# Minibinder variants against a bacterial polysaccharide biosynthesis protein

The target was a bacterial polysaccharide biosynthesis protein, and the sequence used may represent a single domain of it. The site comprised a largely hydrophobic face formed by helices and strands, an exposed strand edge, and a mostly polar C-terminal loop.

Target sequence: MLQGSTILVTGGTGSFGNTFVPMTLEKYNPKKIIIFSPDEMKQWEMAKKFKDDKRVRFFIGDVRDKERLYRALDGVDYVVHAAATKIVPTAEYNPFECIKTNINGAMNLIDACIDKKVKGVVALSTDK

Starting minibinder, 79 residues: DKVLVQFIKDIFQIVYNLGLPFPESPKGNMVLAVIVDGIPYLVSFDPKTKDMYALEFKGTADDIPDALKKLDEEGIKLN

The predicted pose of the binder on its target:
């Protein structure tokens, strides 16, 4: 299933992404991993680690920009959403509420994934 | 799908190993939301046993606390 697939990871220049991307390349041999994140400097630094790997692609963008998401998601099979989100303080924290209510970006991503017929989405709440 | 199951396990394991914050079920398992072919699931993972369970999520955000309890009690074990 994952071999030969296209995977997009949001927030991929963070600590999760820097571990997730090399593991996924080695273990699952996808056709392409697209690292979607807003910070050009962090992408440039990360790209040095993967410069020779033709499966790694970088897109500068923000999940709050729905049109950018639509472009990035063309041909994508799986999405791992690891972009930083603002988490409601602990007394009110709920894992599914975090996904549904915390950020306009997560809503944009889910809508775009449905519209682009992405096969699977895994959503993380890594800021908490 | 066995490959997707292992992929999700690998994701849980990375979160656990990096010490990143994660939501927990009532009995203390890690929880993620997963959408497969448009169908939302709650998925739990025990980092000690590596057991993973899934339950299709139906309803609204208000139903999530009950759904997490059902996941602990009735979740389908994934291989």
């Amino acid at each position: 299933m994952l071999q030969g697939s296209t995977i997009l990871v949001t927030g991929g220049t963070g600590s999760f992404g820097n571990t997730f991307v090399p593991m996924t390349l080695e273990k699952y041999n996808p056709k392409k991993i697209i690292i979607f994140s807003p910070d050009e400097m962090k992408q440039w630094e990360m790209a040095k680690k993967f410069k020779d790997d033709k499966r790694v692609r970088f897109f500068i963008g923000d999940v709050r920009d729905k049109e950018r998401l639509y472009r990035a998601l063309d041909g994508v099979d799986y999405v791992v959403h690891a972009a930083a989100t603002k988490i409601v303080p602990t007394a009110e924290y709920n894992p599914f509420e975090c996904i549904k209510t915390n950020i306009n970006g997560a809503m944009n991503l889910i809508d775009a994934c449905i519209d682009k017929k992405v096969k699977g989405v895994v959503a993380l709440s890594t800021d908490k | 799908d066995k490959v997707l199951v292992q992929f999700i396990k690998d994701i849980f394991q990375i979160v656990y190993n990096l010490g990143l914050p994660f939501p927990e079920s009532p009995k203390g398992n890690m929880v993620l939301a997963v959408i497969v072919d448009g169908i939302p699931y709650l998925v739990s993972f025990d980092p000690k046993t590596k057991d993973m369970y899934a339950l299709e999520f139906k309803g609204t955000a208000d139903d999530i606390p009950d759904a997490l309890k059902k996941l602990d009690e009735e979740g389908i074990k994934l291989n």

In the starting design, the binder's first helix lay against target Phe16, Phe20, Tyr28 and Val80. Its first strand paired with the backbone of target Val121 and Ala123, and the loop between helix and strand reached target Thr126, Asp127 and Lys128.

All structures and binding effects described here, however plausible, were computed rather than measured. Each variant was built on the incumbent, meaning the best design up to that point, and ranked against it.

## 1. I14V/D37W/I64L

Binder Ile14, in the first helix, rested on target Phe16, Thr19 and Phe20. The binder's loop residue Asp37 made a backbone hydrogen bond with target Lys119, and its Ile64, in the second helix, grazed target Phe96. The predicted effect of I14V/D37W/I64L on binding was negligible, and the incumbent stayed.

The pose shifted, with Val14 trading target Phe20 for Met23 and binder Ile11 losing target Leu124. Trp37 kept the backbone bond and also leaned on target Lys119, while Leu64 brushed target Ile87. Gains and losses may have cancelled.

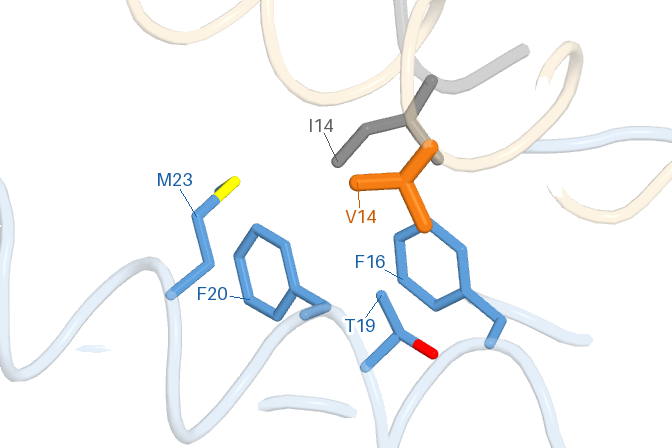
I14V beside target Phe16, Thr19, Phe20 and Met23, with the old side chain gray, the new one orange and target residues blue. Each close-up shows one of several predicted models, with close polar atoms joined by dashes; the description keeps to bonds found in a majority of the models.

## 2. P21N/A61S

Pro21 in the binder's loop lay against target Asp127 and Lys128, and Ala61 in its second helix met target Lys100. The modelled interaction with the target was essentially unaffected by P21N/A61S, which was not kept.

Asn21 only skimmed target Thr126, and Ser61 found no lasting partner. The lost contacts probably contributed little.

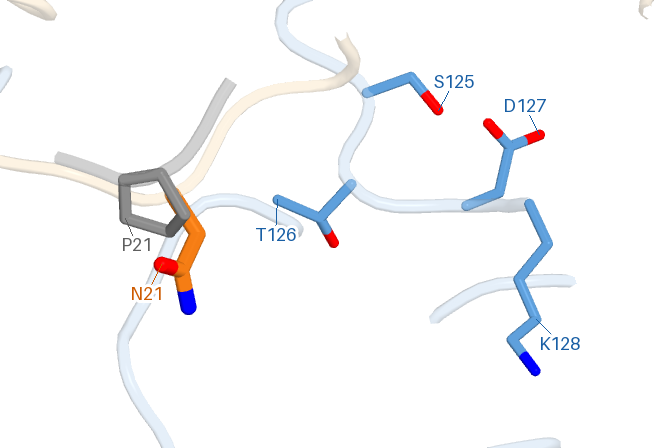
P21N with target Ser125, Thr126, Asp127 and Lys128.

## 3. Q6E/I35V

Binder Gln6, in the first helix, made glancing contact with target Lys27 and Tyr28. Binder Ile35, in the first strand, touched target Ile110 and shared a backbone hydrogen bond with target Val121. Checked in silico, Q6E/I35V looked like a wash and was set aside.

Glu6 formed a salt bridge with target Lys27, while the shorter Val35 kept the backbone bond but no longer reached Ile110. Surface salt bridges compete with water, which may explain why this one brought no evident gain.

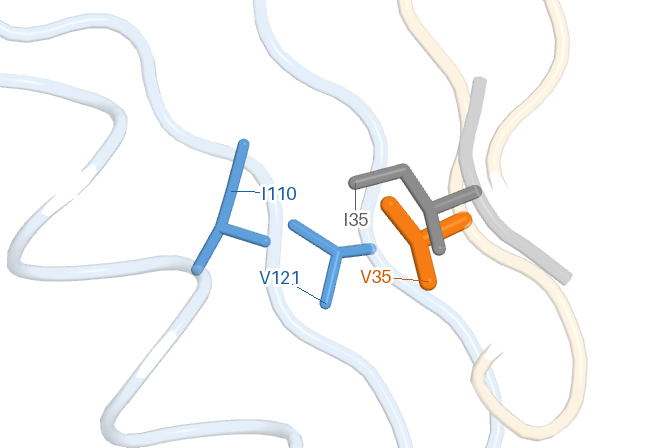
I35V with target Ile110 and Val121.

## 4. P21W

This mutation put a large aromatic ring in place of binder Pro21, the loop residue contacting target Asp127 and Lys128. In the prediction, P21W looked like neither a better nor a worse binder than the incumbent, which was retained.

Despite its size, Trp21 merely brushed target Ser125. Together with the asparagine variant, this suggested a tolerant position with no pocket to fill.

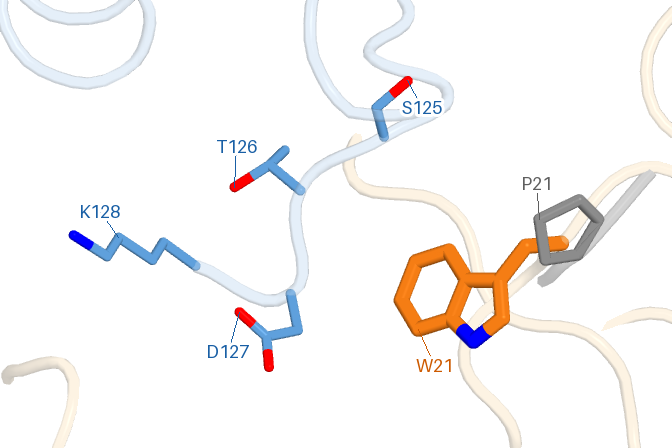
P21W with target Ser125, Thr126, Asp127 and Lys128.

## 5. Q6W/F7M/F57V

Binder Phe7, in the first helix, sat among target Leu2, Phe20, Tyr28 and Val80, with a backbone hydrogen bond to Tyr28. Binder Gln6 grazed target Lys27 and Tyr28, and the binder's loop residue Phe57 had no stable contact. With Q6W/F7M/F57V introduced, predicted affinity held about steady, and the incumbent stood.

Met7 retained target Leu2, Phe20 and Val80 but gave up Tyr28, which Trp6 now covered. Binder Leu4 and Ile14 gained target Tyr78 and Met23 respectively, while binder Asp10 stopped packing against target Lys27. Methionine plausibly preserved enough hydrophobic contact, though the other mutations may have masked a cost.

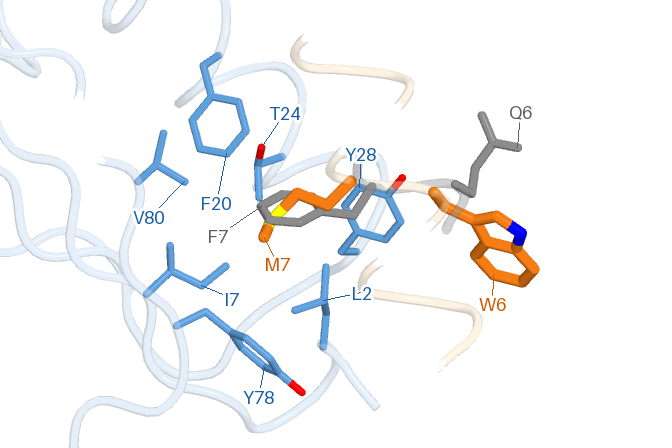
F7M and Q6W with target Leu2, Ile7, Phe20, Thr24, Tyr28, Tyr78 and Val80.

## 6. I35V

Binder Ile35, the strand residue touching target Ile110 and paired with target Val121, was here shortened on its own. The predicted call was that I35V did little to binding, and it was not adopted.

The backbone bond survived, but the Ile110 contact went, as did that between binder Ile11 and target Leu124. Strand pairing seemed to matter more here than side-chain reach.

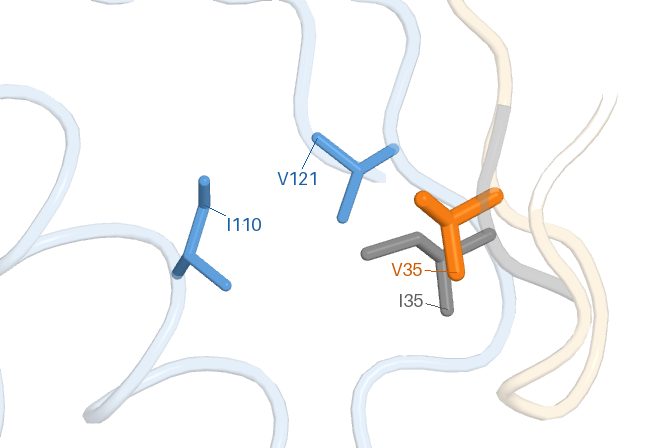
I35V with target Ile110 and Val121.

## 7. D1S

Asp1, at the binder's N-terminus, lay against target Met1. The computed effect of D1S on binding was favorable, and the variant became the incumbent.

Ser1 touched the same methionine, so the contacts did not explain the gain. A small neutral residue may be easier than a charged one to place beside a nonpolar side chain.

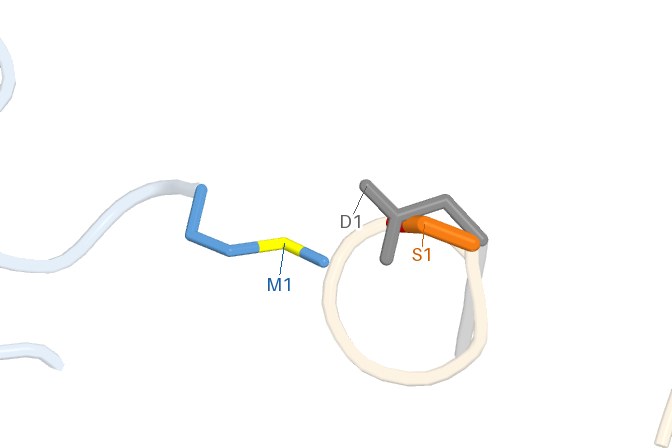
D1S with target Met1.

## 8. S1F

The binder's new Ser1, in contact with target Met1, was replaced by phenylalanine. The modelled interaction between the target and the S1F variant suffered, so serine stayed.

Phe1 made no stable contact, and binder Val3 came away from target Leu2 and Tyr28, although binder Leu4 picked up target Tyr78. The bulky ring probably unsettled the start of the helix without finding a place of its own.

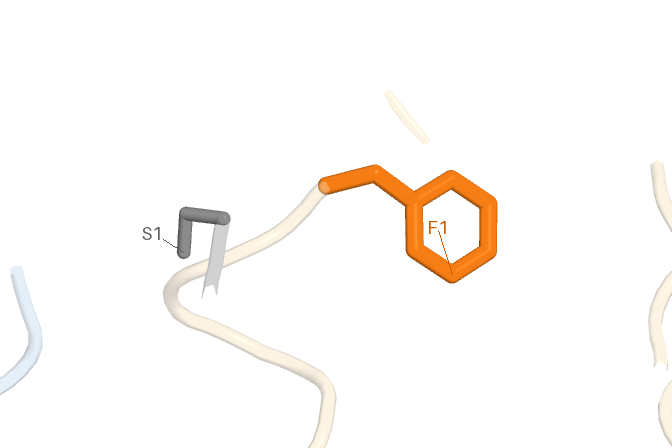
S1F, with the old binder laid onto the new pose and no target residue close enough to be drawn.

## 9. I35V

Binder Ile35, still touching target Ile110 and bonded to target Val121, was shortened in the design carrying Ser1. Checked computationally, I35V came out about even, leaving the incumbent in place.

Val35 again lost Ile110 and held the backbone bond, supporting the view that the side-chain contact was dispensable.

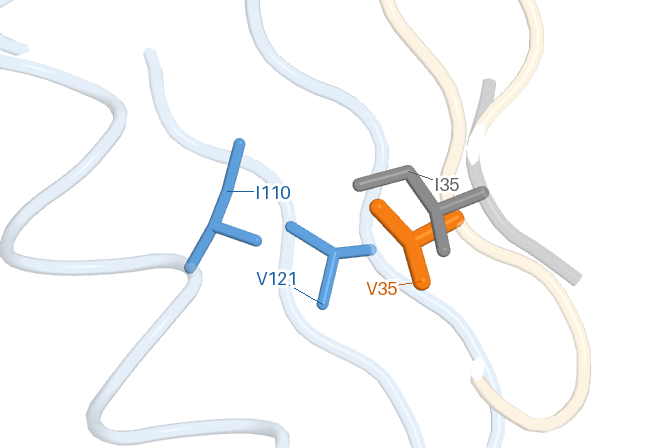
I35V with target Ile110 and Val121.

## 10. F7D/L18F

Both mutations fell in the binder's first helix, where Phe7 nestled among target Leu2, Phe20, Tyr28 and Val80, and Leu18 met target Ser15. The F7D/L18F variant was predicted to be a far worse binder than the incumbent and was dropped.

The binder could not be placed reliably, so no new contacts could be read. Burying a charged aspartate in a hydrophobic pocket was the likeliest cause, since a variant with methionine there had been tolerated. A contribution from L18F could not be excluded.

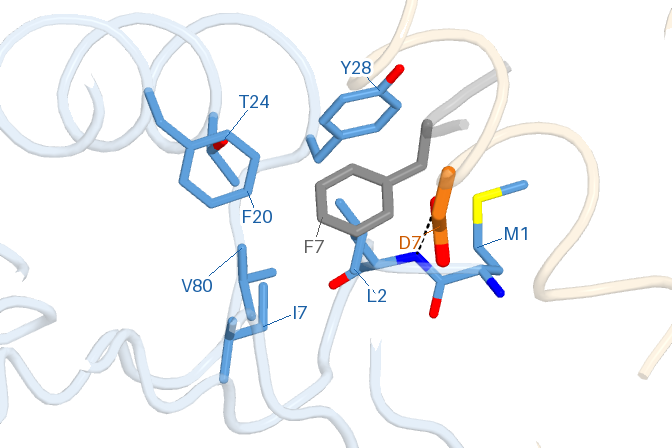
F7D with target Met1, Leu2, Ile7, Phe20, Thr24, Tyr28 and Val80.

## 11. I8V/D10N/I11V

In the binder's first helix, Ile8 grazed target Val122, and Ile11 sat against target Phe16, Phe20, Val80, Val122 and Leu124. Binder Asp10 touched target Met23 and Lys27, forming a salt bridge to that lysine and a hydrogen bond to target Tyr28. With I8V/D10N/I11V introduced, predicted affinity fell, and the incumbent remained.

Val8 still grazed Val122, but Asn10 kept only the hydrogen bond, and Val11 only Phe16 and Leu124. Target Tyr28 also lost its contact with binder Val3 and its bond to the backbone of binder Phe7. Binder Phe7 and Ile14 gained target Val122 and Met23 respectively. Both the missing charge and the thinner packing could have contributed, and the variant did not separate them.

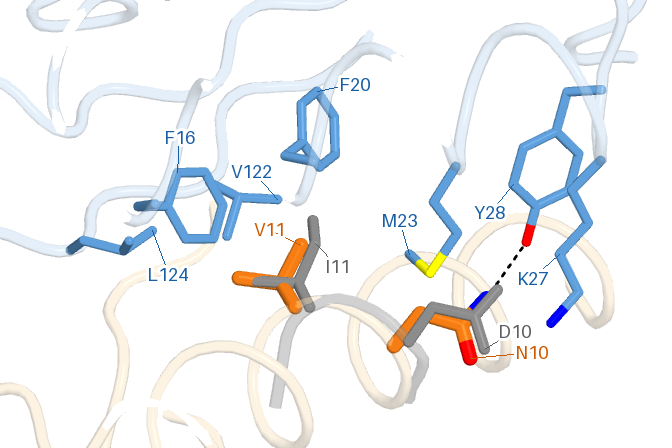
I11V and D10N with target Phe16, Phe20, Met23, Lys27, Tyr28, Val122 and Leu124.

## 12. P23M

In the incumbent, the binder's loop residue Pro23 rested on target Ser125 and Lys128. The predicted call for P23M was enhanced binding, and it was carried forward alongside Ser1.

The new methionine had no consistent target partner, so direct contacts did not account for the result. Removing proline's backbone constraint may have let the loop settle more comfortably.

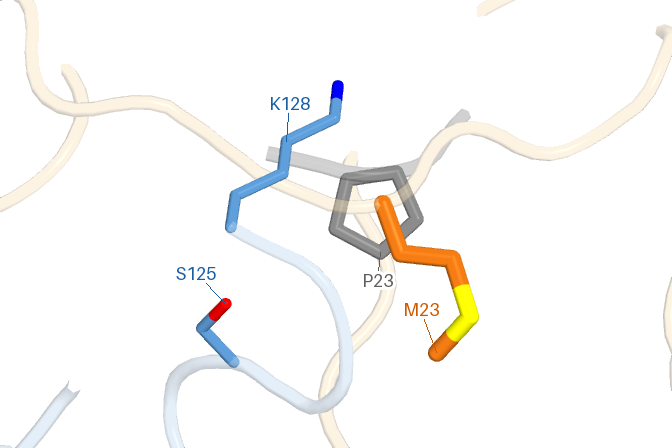
P23M with target Ser125 and Lys128.

## 13. F7W/A33L

Binder Phe7 occupied the pocket lined by target Leu2, Phe20, Tyr28 and Val80, while Ala33 in the binder's first strand paired with the backbone of target Ala123. The predicted effect of F7W/A33L was favorable, and both mutations entered the incumbent.

Trp7 kept the phenylalanine's contacts and extended to target Ile7, Thr24 and Tyr78, hydrogen bonding to Thr24. Leu33 simply maintained the backbone pairing, and binder Ile11 lost target Val80. The larger indole ring, with its hydrogen-bond donor, plausibly filled the pocket better, although neither mutation was tested alone.

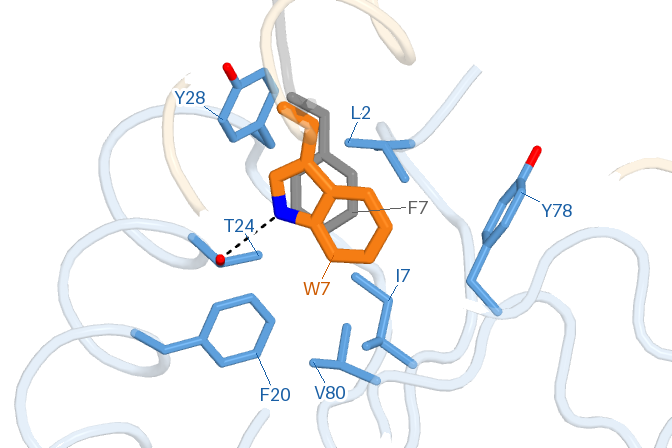
F7W with target Leu2, Ile7, Phe20, Thr24, Tyr28, Tyr78 and Val80.

## 14. F22Y/I35A/L68K

The binder's loop residue Phe22 brushed target Ser125, its Ile35 contacted target Ile110 and Val121, and Leu68 in its second helix had no regular partner. The modelled interaction benefited from F22Y/I35A/L68K, which became the incumbent.

Lys68 formed a salt bridge with target Asp127, and Tyr22 lightly touched target Ser125, Thr126 and Lys128. Ala35 lost Ile110 but kept both its packing and its backbone bond with Val121. Binder Met23 now reached target Thr126 and Asp127, and binder Ile8 settled onto target Val122. Closer engagement of the target's C-terminal loop was a plausible reason, with no single mutation isolated as the cause.

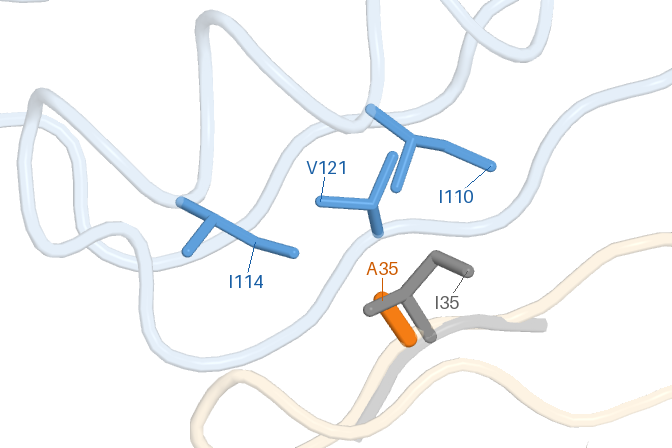
I35A with target Ile110, Ile114 and Val121.

## 15. A61L

By this stage, Ala61 in the binder's second helix lay against target Ile103. Checked in silico, A61L looked like an even trade and was not kept.

Leu61 spread across target Lys100, Ile103 and Met107, but the salt bridge between binder Asp62 and target Lys100 disappeared. That loss may have offset the added packing.

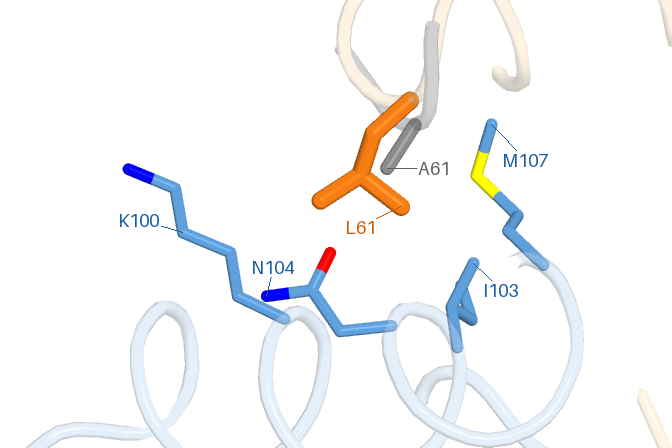
A61L with target Lys100, Ile103, Asn104 and Met107.

## 16. Y22H

Tyr22 in the binder's loop made only faint contact with target Ser125, Thr126 and Lys128. As modelled, the Y22H variant looked neither better nor worse than the incumbent, which stayed.

His22 skimmed the same residues, and binder Met23 gained a backbone hydrogen bond with target Ser125. The identity of so loosely engaged a ring probably mattered little.

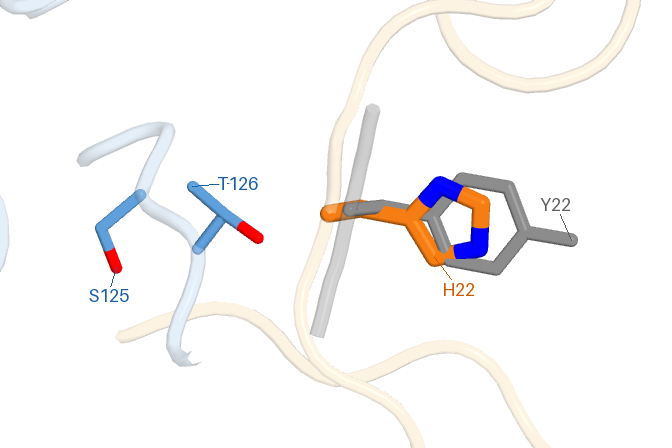
Y22H with target Ser125 and Thr126.

## The best design

Variant 14 was the best overall, carrying D1S/F7W/F22Y/P23M/A33L/I35A/L68K relative to the start. It ranked far above the starting design in predicted binding, and its interface was modelled with confidence.

Final sequence: SKVLVQWIKDIFQIVYNLGLPYMESPKGNMVLLVAVDGIPYLVSFDPKTKDMYALEFKGTADDIPDAKKKLDEEGIKLN

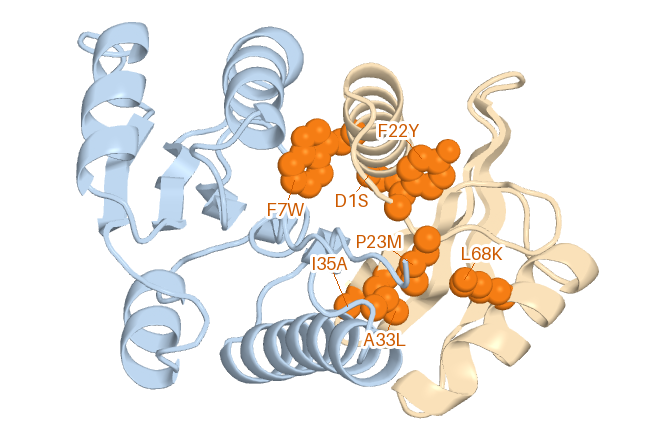
The whole final complex, with the target pale blue, the binder pale orange and side chains that differ from the start as orange spheres.

## What this target wants from a binder

The predictions favored a hydrophobic first helix anchored at binder position 7, where tryptophan filled the pocket and hydrogen bonded to target Thr24. Binder Ile11, Ile14 and Val15 covered the surface around target Phe16, while binder Asp10 secured the rim at target Lys27 and Tyr28. Binder positions 33, 35 and 37 bonded through the backbone to target Ala123, Val121 and Lys119, and a small side chain sufficed at 35.

At the periphery, the favored binder had a small neutral residue at 1, methionine rather than proline at 23, and complementary charges: binder Lys68, Glu24 and Asp62 faced target Asp127, Lys128 and Lys100 respectively. Variants adding bulk at binder positions 21, 37 or 61 brought no predicted gain.

The predictions argued against a bulky aromatic at position 1. On the evidence of combined mutations, they also disfavored an acidic residue at position 7, and trimming the helix's isoleucines at 8 and 11 while neutralizing Asp10.